# Nanobody recognition of a response regulator from Sulfuriflexus: effects of interface mutations

The most distinctive residue of this site is an aspartate, the one on which response regulators typically accept a phosphoryl group. The target is a response regulator from Sulfuriflexus, possibly one domain of it, and the binder is a nanobody. Predictions, not binding measurements, supply every structure and every outcome described here.

Target sequence: MADNGMKMEKILVVDDDDSFRSFLEELLSHKGYKVISAPNGTRGIELAGLELPDLIVLDVMMPDMSGGMTAHHLSENIATKDIPIIFLTSIISEEQEMMVDNKDGSYQFLAKPIRAERLLEEVKKALQGPSE

Starting nanobody sequence: QVQLVESGGGLVQPGGSLRLSCAASGFTGEIFSIGWYRQAPGKQRELVARFLLWLSKDYADSVKGRFTISGDNAKNTVYLQMNSLKPEDTAVYYCNAILLPKSRGGEPENYWGQGTQVTVSS

The two are predicted to dock like this:
Amino acid sequence: MADNGMKMEKILVVDDDDSFRSFLEELLSHKGYKVISAPNGTRGIELAGLELPDLIVLDVMMPDMSGGMTAHHLSENIATKDIPIIFLTSIISEEQEMMVDNKDGSYQFLAKPIRAERLLEEVKKALQGPSE
Amino acid sequence: QVQLVESGGGLVQPGGSLRLSCAASGFTGEIFSIGWYRQAPGKQRELVARFLLWLSKDYADSVKGRFTISGDNAKNTVYLQMNSLKPEDTAVYYCNAILLPKSRGGEPENYWGQGTQVTVSS
């Protein structure tokens, strides 16, 4: 077993689109992350509490409970409030991603359609935590 | 009816401070973003500061460290505290809100206030 770099980080993917969720699972697993997934916000909250992932990739537009509502619930629970979240949204363009600069580093936003290279870059940044 | 009402603009000397308020009402959906843009004469409207999902704050580089956005999700009100004002901050400041679409694939709803003038001159 080639244990090079200890890529044991656990990522929770929350997205109601089955095909896209499977794509994200495959992409991130191929890069050595442990990936769990949820098809909706309610299940995402449950899995976040049970699995305590290192990062959540969360779709903004979901039926019943939006990604925004999901994230607010996560922020209210001491066990999950500090887990970084990458939101996926079609509301902003790729150019607008470059203007989002959150000093706390807890929330980042990526435009849909998602570029794999861009997502992987942001995942790395989020898992490294705040740095200069 | 969605309404965004700005207040707090005015004339101030360089180095001074102003506090803008935006009262938002009439929303029928979830706010994706709410915040402030500005437009100086002959220039394009540009982001100043905004909340995203009431969770994160996004600032233009030109105002970081000088301007602070704050707000109250329960009251749908945002404020912009502007300190150390410079002549280049002179512009009309607009409150902006973008609401989530009601359904997947729908268009986000984008609302603008009428703006409030900020003038920084000696």

Numbering is sequential along each chain and follows no antibody scheme. The aspartate is D59 of the target. Close to it in sequence lie V60, M61, S66 and G68; the rest of the site includes the acidic D16, the helix residues A71 and H72, and a largely greasy surface formed by F87, I91, I92, M98, V100, Y107 and F109.

In the starting model, three nanobody loops share this surface. In CDR1, E30 hydrogen-bonds to target S66 and F32 rests against T89, I91, I92 and F109. In CDR2, L52, L53 and L55 cover much of the hydrophobic area. In CDR3, L100 and P101 contact the M61 region, while R104 forms a salt bridge with D16.

Each design below starts from the best design so far, and its mutations are carried forward only if the prediction improves.

## 1. L100Y

The mutation L100Y, in CDR3, is expected to reduce affinity, so L100 stays. The leucine packs against target V60 and M61. Tyrosine keeps V60, loses M61, and gains contact with S66 and a hydrogen bond to the backbone of G68. A plausible reason is that a bulkier, partly polar side chain suits this greasy spot less well, and the added hydrogen bond does not make up for it.

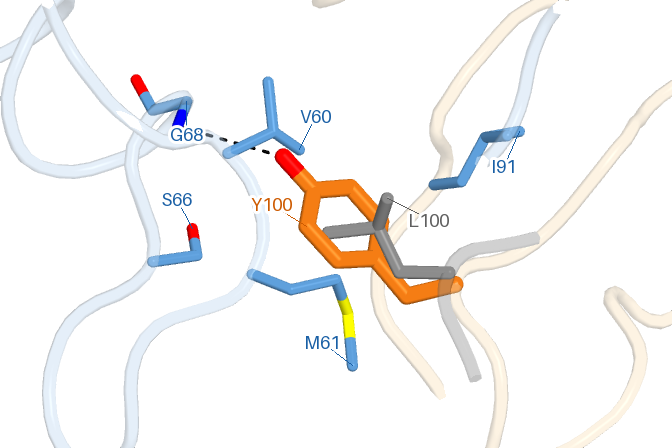
Close-up of L100Y, with the old side chain in gray, the new one in orange and target residues V60, M61, S66, G68 and I91 in blue. In every panel, a dashed line is a polar contact in that particular model; the text follows the consensus of the predictions, so the two can differ.

## 2. L53H

With L53H, in CDR2, computed binding goes down, and the leucine is retained. L53 packs on target G68, F87 and F109, and its backbone hydrogen-bonds to H72. Histidine still touches those three residues and adds V60, but the backbone hydrogen bond is gone. The likely cost is placing a polar ring where the surroundings are mostly hydrophobic.

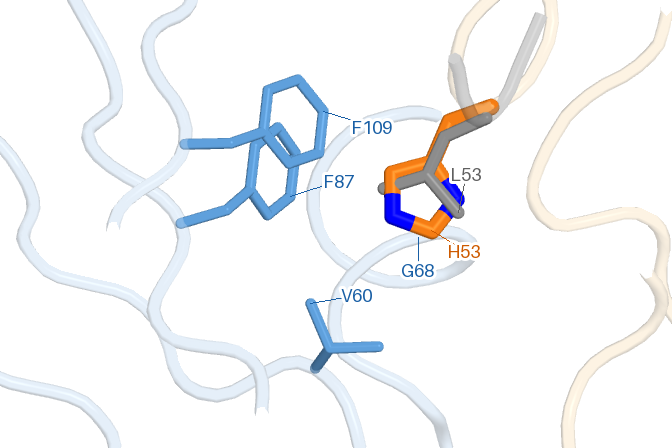
Close-up of L53H beside target residues V60, G68, F87 and F109.

## 3. E30S, L55N, K57H and D58Q

This design combines E30S in CDR1 with L55N, K57H and D58Q in CDR2. It is far less likely to bind, by the model, and none of the four is kept. Beforehand, E30 hydrogen-bonds to target S66, L55 packs on H72, F87 and Y107, D58 packs on V100, and K57 only grazes D101 and N102. The model does not place the new side chains reliably, so their contacts cannot be read. Replacing greasy L55 with polar asparagine may contribute, but the four effects cannot be separated.

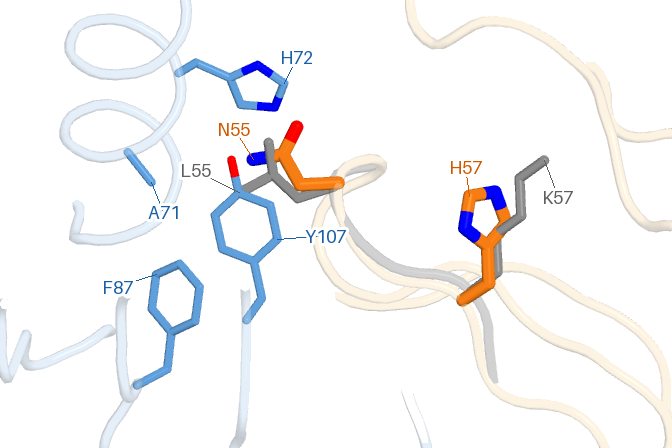
Close-up of L55N and K57H, with the variant laid onto the earlier design's pose, near target residues A71, H72, F87 and Y107.

## 4. F32G, R50W, W54L and K57R

Here F32G in CDR1 joins R50W, W54L and K57R in CDR2. The set is predicted to destabilize the complex strongly, and the best design so far does not change. F32 packs on target T89, I91, I92 and F109; glycine leaves only a faint touch on I91. W50 gains packing on I92, Q96 and V100, while L54 and R57 make no lasting contact. Losing the aromatic ring of F32 could outweigh what W50 adds, though no single mutation can be blamed.

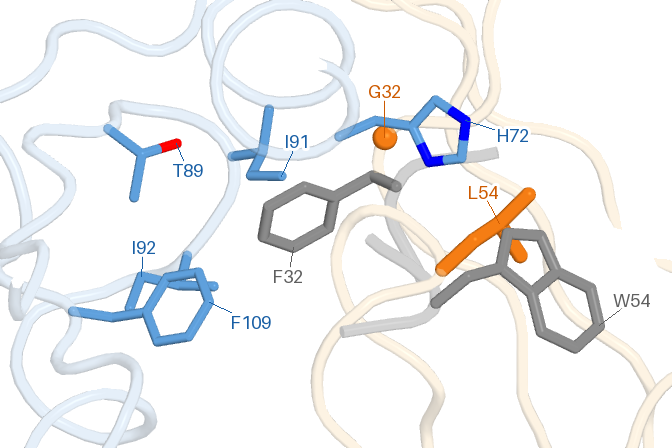
Close-up of F32G and W54L near target residues H72, T89, I91, I92 and F109.

## 5. F32L, L52D, W54Y and S103R

F32L in CDR1, L52D and W54Y in CDR2, and S103R in CDR3 are made together. The design comes out far behind in the prediction, and all four mutations are dropped. The original F32 and L52 both pack on target F109, with L52 also on V100; W54 and S103 lie only at the fringe, near H72 and M61. The new contacts cannot be read with confidence. An acidic side chain in place of L52, facing hydrophobic residues, is a reasonable suspect but not an isolated one.

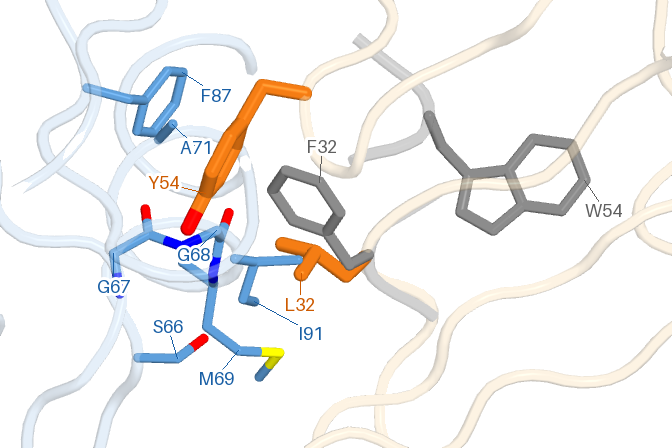
Close-up of W54Y and F32L, with the variant laid onto the earlier design's pose, near target residues S66, G67, G68, M69, A71, F87 and I91.

## 6. S56A

S56A, in CDR2, is expected to enhance affinity, and the mutation is carried forward. Both serine and alanine pack on target Y107, so the direct contact persists. Elsewhere, L55 now also reaches A71, L100 reaches I91, and R104 adds a salt bridge with D59. Removing a polar hydroxyl beside an aromatic residue probably helps; why the distant contacts change as well is not clear from the model.

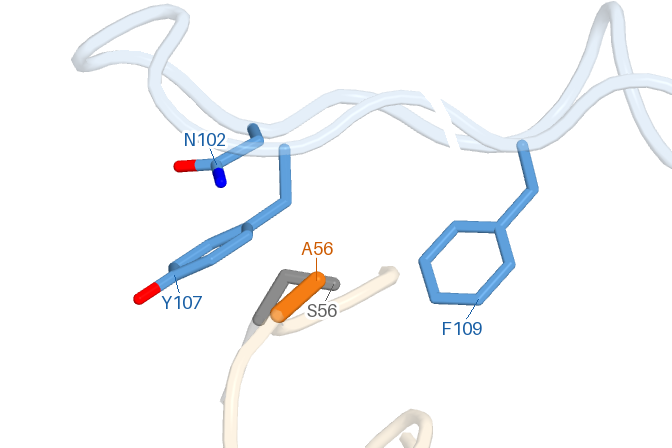
Close-up of S56A near target residues N102, Y107 and F109.

## 7. R104K

R104K, in CDR3, leaves predicted affinity about the same and is not carried forward. R104 forms salt bridges with target D16 and D59, hydrogen-bonds to the backbone of M61 and packs on M61, but also sits close to the like-charged K112. Lysine keeps both salt bridges and the hydrogen bond, while the packing on M61 and the closeness to K112 disappear. The shared positive charge probably explains the small difference.

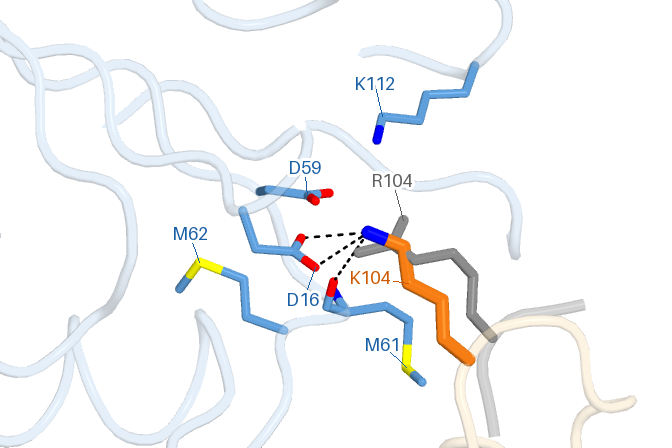
Close-up of R104K near target residues D16, D59, M61, M62 and K112.

## 8. L52I

For L52I, in CDR2, the model sees no real change in binding, and L52 remains for now. Leucine packs on target V100 and F109; isoleucine packs on M98 and F109. Around it, A56 gains V100 and F109, whereas F32 loses T89 and F109, and L53 loses F109. The two side chains are hydrophobic and equal in size, which fits an exchange of contacts without a net effect.

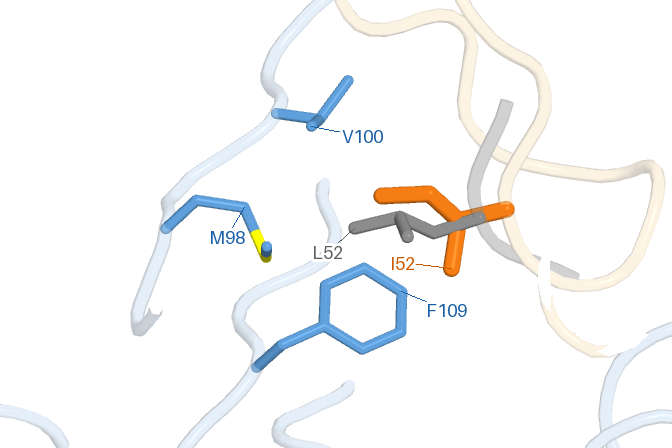
Close-up of L52I near target residues M98, V100 and F109.

## 9. R50N, I98R, P101V and R104Y

This design pairs R50N in CDR2 with I98R, P101V and R104Y in CDR3. Together they are predicted to destabilize the complex, and they are set aside. R98 gains packing on target I91 and a hydrogen bond to its backbone. Against that, V101 keeps only a light touch on M61, and Y104 loses the salt bridges with D16 and D59. Losing the positive charge opposite two acids is a likely part of the cost, but the share of each mutation is unknown.

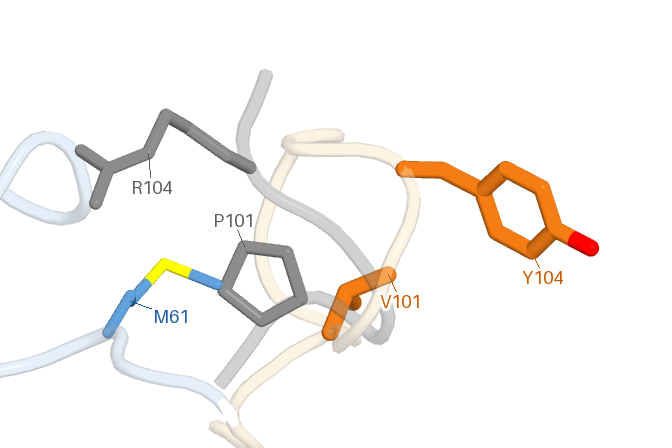
Close-up of R104Y and P101V near target residue M61, with the old binder laid onto the new pose.

## 10. Y59T

Y59T, at the end of CDR2, comes out level with the best design so far in the prediction, and Y59 is kept. The tyrosine makes no lasting contact with the target, and threonine merely brushes D101. Nearby, A56 gains V100 while L52 and D58 lose it. A position that contributes little directly can plausibly change without much effect.

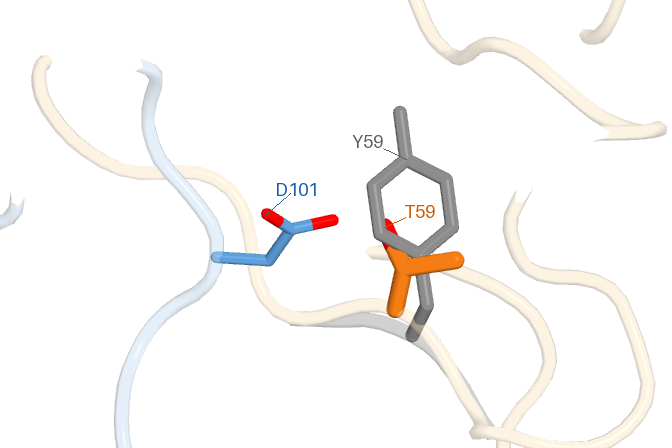
Close-up of Y59T near target residue D101.

## 11. E30L

E30L, in CDR1, is expected to reduce affinity greatly, so E30 stays. The glutamate hydrogen-bonds to target S66. Leucine only skims S66 and M69, and the whole modelled pose shifts. Leucine's side chain cannot form hydrogen bonds, so losing this polar link is the probable reason.

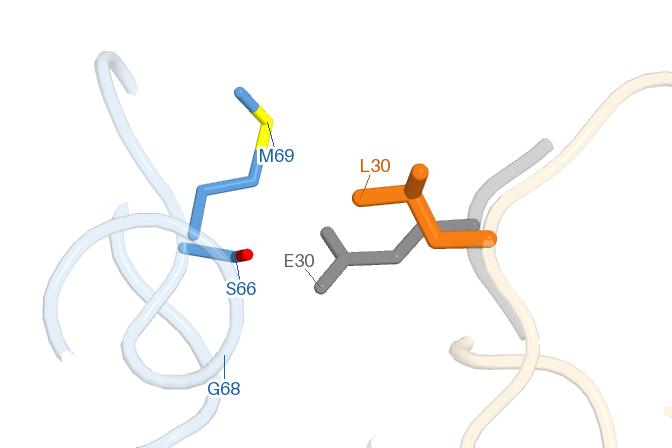
Close-up of E30L near target residues S66, G68 and M69.

## 12. L52V, L53I, L55Y and D58M

Four CDR2 mutations, L52V, L53I, L55Y and D58M, are introduced at once. Computed binding goes down sharply, and the loop reverts. M58 widens its packing to target I92, M99 and V100, and I53 keeps G68, F87 and F109. However, V52 loses V100, Y55 loses H72, and the backbone hydrogen bond from position 53 to H72 disappears. Much of the packing survives, so the contacts do not fully explain so large a drop.

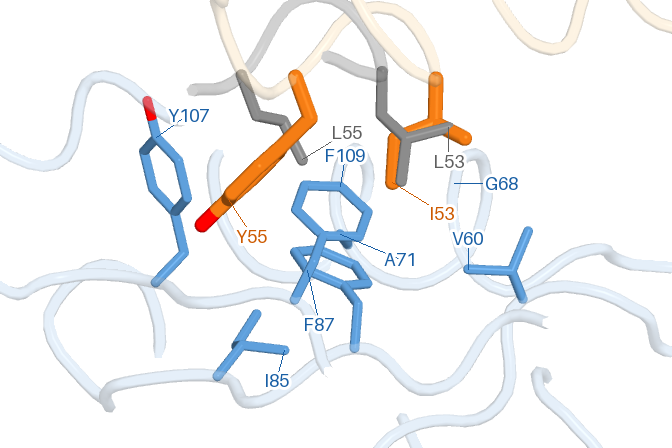
Close-up of L55Y and L53I near target residues V60, G68, A71, I85, F87, Y107 and F109.

## 13. L52G, L55H, P101F and S103G

L52G and L55H in CDR2 are combined with P101F and S103G in CDR3. By the model, this design is much less likely to bind, and nothing is carried forward. Before the change, L52 packs on target V100 and F109, L55 on A71, H72, F87 and Y107, and P101 on M61 and I91. The replacements are not placed reliably enough to describe. Two greasy CDR2 side chains are given up, which may matter, but the effects remain entangled.

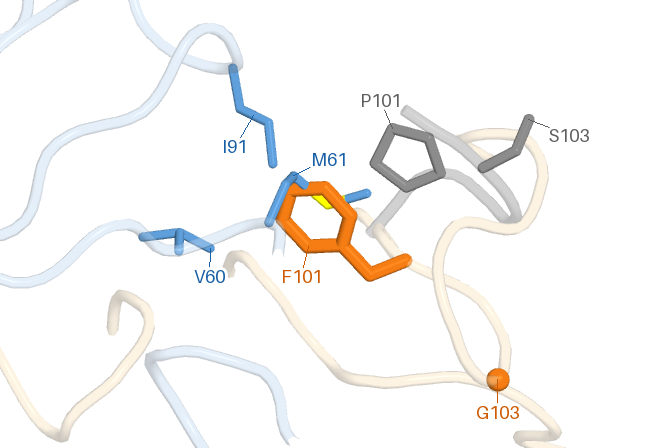
Close-up of P101F and S103G, with the variant laid onto the earlier design's pose, near target residues V60, M61 and I91.

## 14. E30D, F32H, D58Y and Y59H

E30D and F32H alter CDR1, while D58Y and Y59H alter CDR2. The complex is predicted to be strongly destabilized, and the best design so far stands. D30 loses the hydrogen bond to target S66. H32 gains one to T89 and still packs on I91, but gives up I92 and F109. Y58 adds M99 to V100, and H59 makes no steady contact. A shorter acid and a more polar ring may both weaken CDR1, though the design does not separate them.

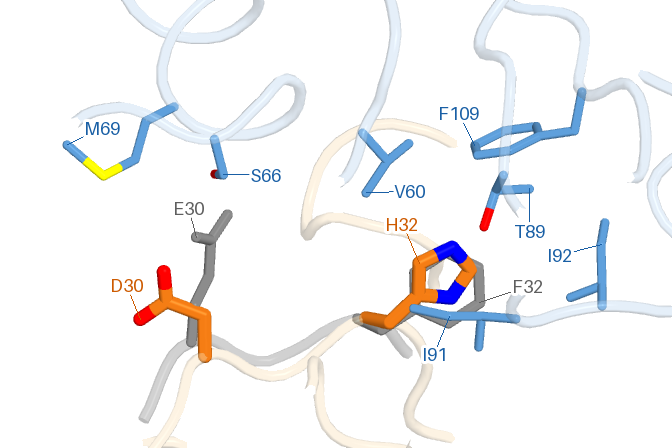
Close-up of F32H and E30D near target residues V60, S66, M69, T89, I91, I92 and F109.

## 15. E30N, L55F, A56L and R104S

E30N, L55F, A56L and R104S spread mutations over all three loops. The design falls behind in the prediction, and its mutations are discarded. N30 has no steady contact, F55 loses target F87, and S104 loses the salt bridges with D16 and D59. L56 does gain F109 beside Y107, but the pose shifts. Losing charged contacts at two positions is a plausible cause, without a way to rank the four changes.

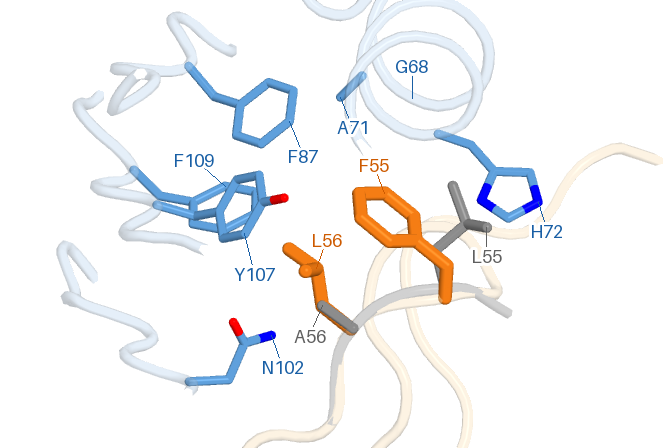
Close-up of L55F and A56L, with the old binder laid onto the new pose, near target residues G68, A71, H72, F87, N102, Y107 and F109.

## 16. S33T, L52I, K57R and R104K

This design joins S33T in CDR1, L52I and K57R in CDR2, and R104K in CDR3. It is predicted to stabilize the complex, and all four mutations are carried forward. I52 packs on target M98 and F109; F32 and R50 also reach M98. The backbone of R57 hydrogen-bonds to N102 and D104, where K57 only grazes N102. K104 preserves the salt bridges with D16 and D59. T33 makes no steady contact. L52I and R104K each change little alone, so the gain may come from K57R, S33T or the combination.

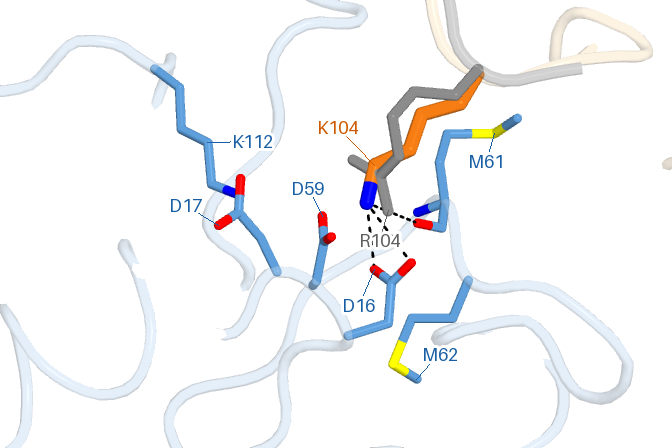
Close-up of R104K near target residues D16, D17, D59, M61, M62 and K112.

## 17. L55T

L55T, in CDR2, comes out far behind in the prediction, so L55 is retained. Leucine packs on target A71, H72, F87 and Y107; threonine holds only Y107. F32 also loses M98 and F109, and R50 loses M98, while L53 gains V60. Threonine is smaller and more polar, and probably fills this hydrophobic contact area poorly.

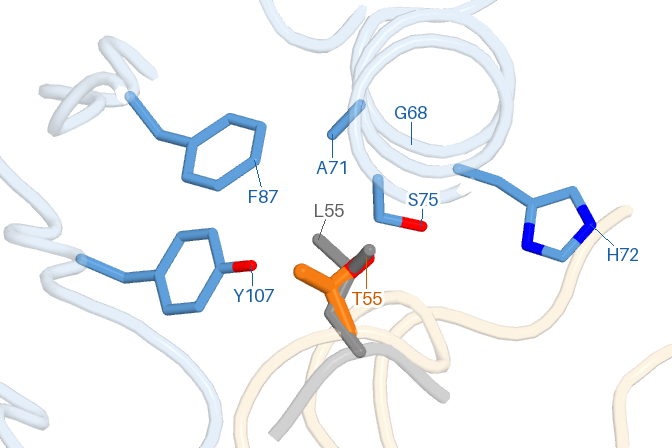
Close-up of L55T near target residues G68, A71, H72, S75, F87 and Y107.

## 18. L55Y

L55Y changes the same CDR2 position and is expected to reduce affinity greatly; the mutation is not kept. Tyrosine retains target A71, F87 and Y107, and adds S75 and a hydrogen bond to Y107, but loses H72. F32 again loses M98 and F109, R50 loses M98, and K104 comes close to K112, which carries the same charge. The larger side chain may fit less well, despite its own added contacts.

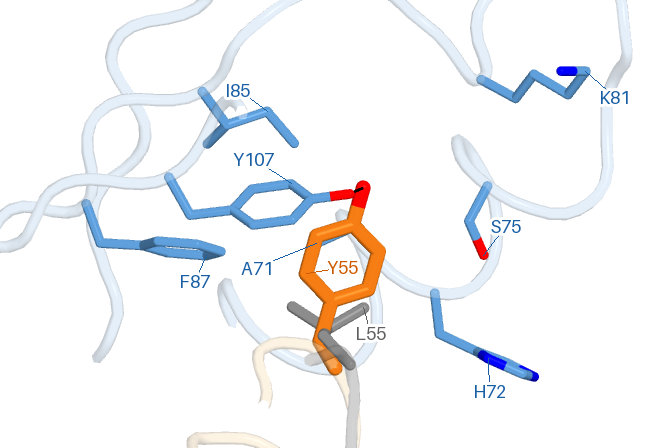
Close-up of L55Y near target residues A71, H72, S75, K81, I85, F87 and Y107.

## The best design overall

The best design is the sixteenth, which carries S33T, L52I, S56A, K57R and R104K relative to the start. It is predicted to bind far better than the starting nanobody, and its modelled interface is confident.

Final nanobody sequence: QVQLVESGGGLVQPGGSLRLSCAASGFTGEIFTIGWYRQAPGKQRELVARFILWLARDYADSVKGRFTISGDNAKNTVYLQMNSLKPEDTAVYYCNAILLPKSKGGEPENYWGQGTQVTVSS

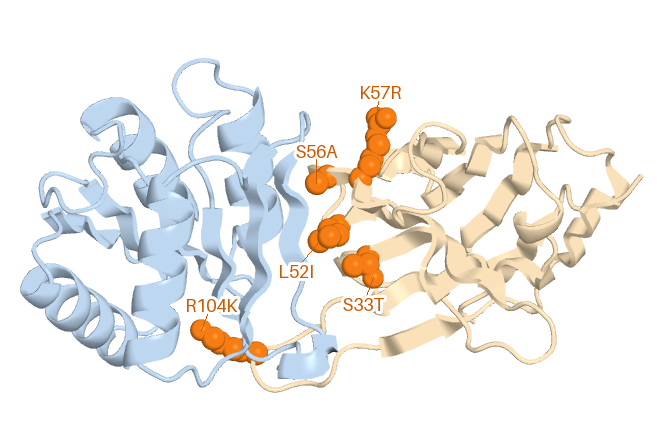
The whole final complex, with the target in pale blue, the binder in pale orange and the side chains that differ from the start shown as orange spheres.

## What this target wants from a binder

The predictions favor a greasy CDR2 centre flanked by well-placed charge. Position 55 gives the clearest lesson: leucine, touching target A71, H72, F87 and Y107, is preferred, and both threonine and tyrosine alone cost a great deal. Leucine is also favored over histidine at 53 and over tyrosine at 100. At 52, leucine and isoleucine are nearly interchangeable alone; aspartate, glycine and valine appear only in losing combinations. At 56, small alanine is favored over serine.

Charge matters at the edges. Glutamate at 30 suits target S66, and leucine there is strongly disfavored; serine, aspartate and asparagine fare badly only alongside other mutations. Position 104 favors a positive side chain facing D16 and D59, and arginine and lysine perform alike. Tyrosine and serine, which lack that charge, occur only in mixed losing designs.

Other advice is tentative. Phenylalanine at 32 and proline at 101 look worth keeping, but their replacements are never tested alone. Arginine at 57 belongs to one improved design and one much poorer one, so its own value is open. Position 59 tolerates threonine. Above all, the predictions advise against trading a well-fitted leucine for a polar or larger side chain just to gain a hydrogen bond: tyrosine gains one at both 100 and 55, and is predicted to bind less well each time.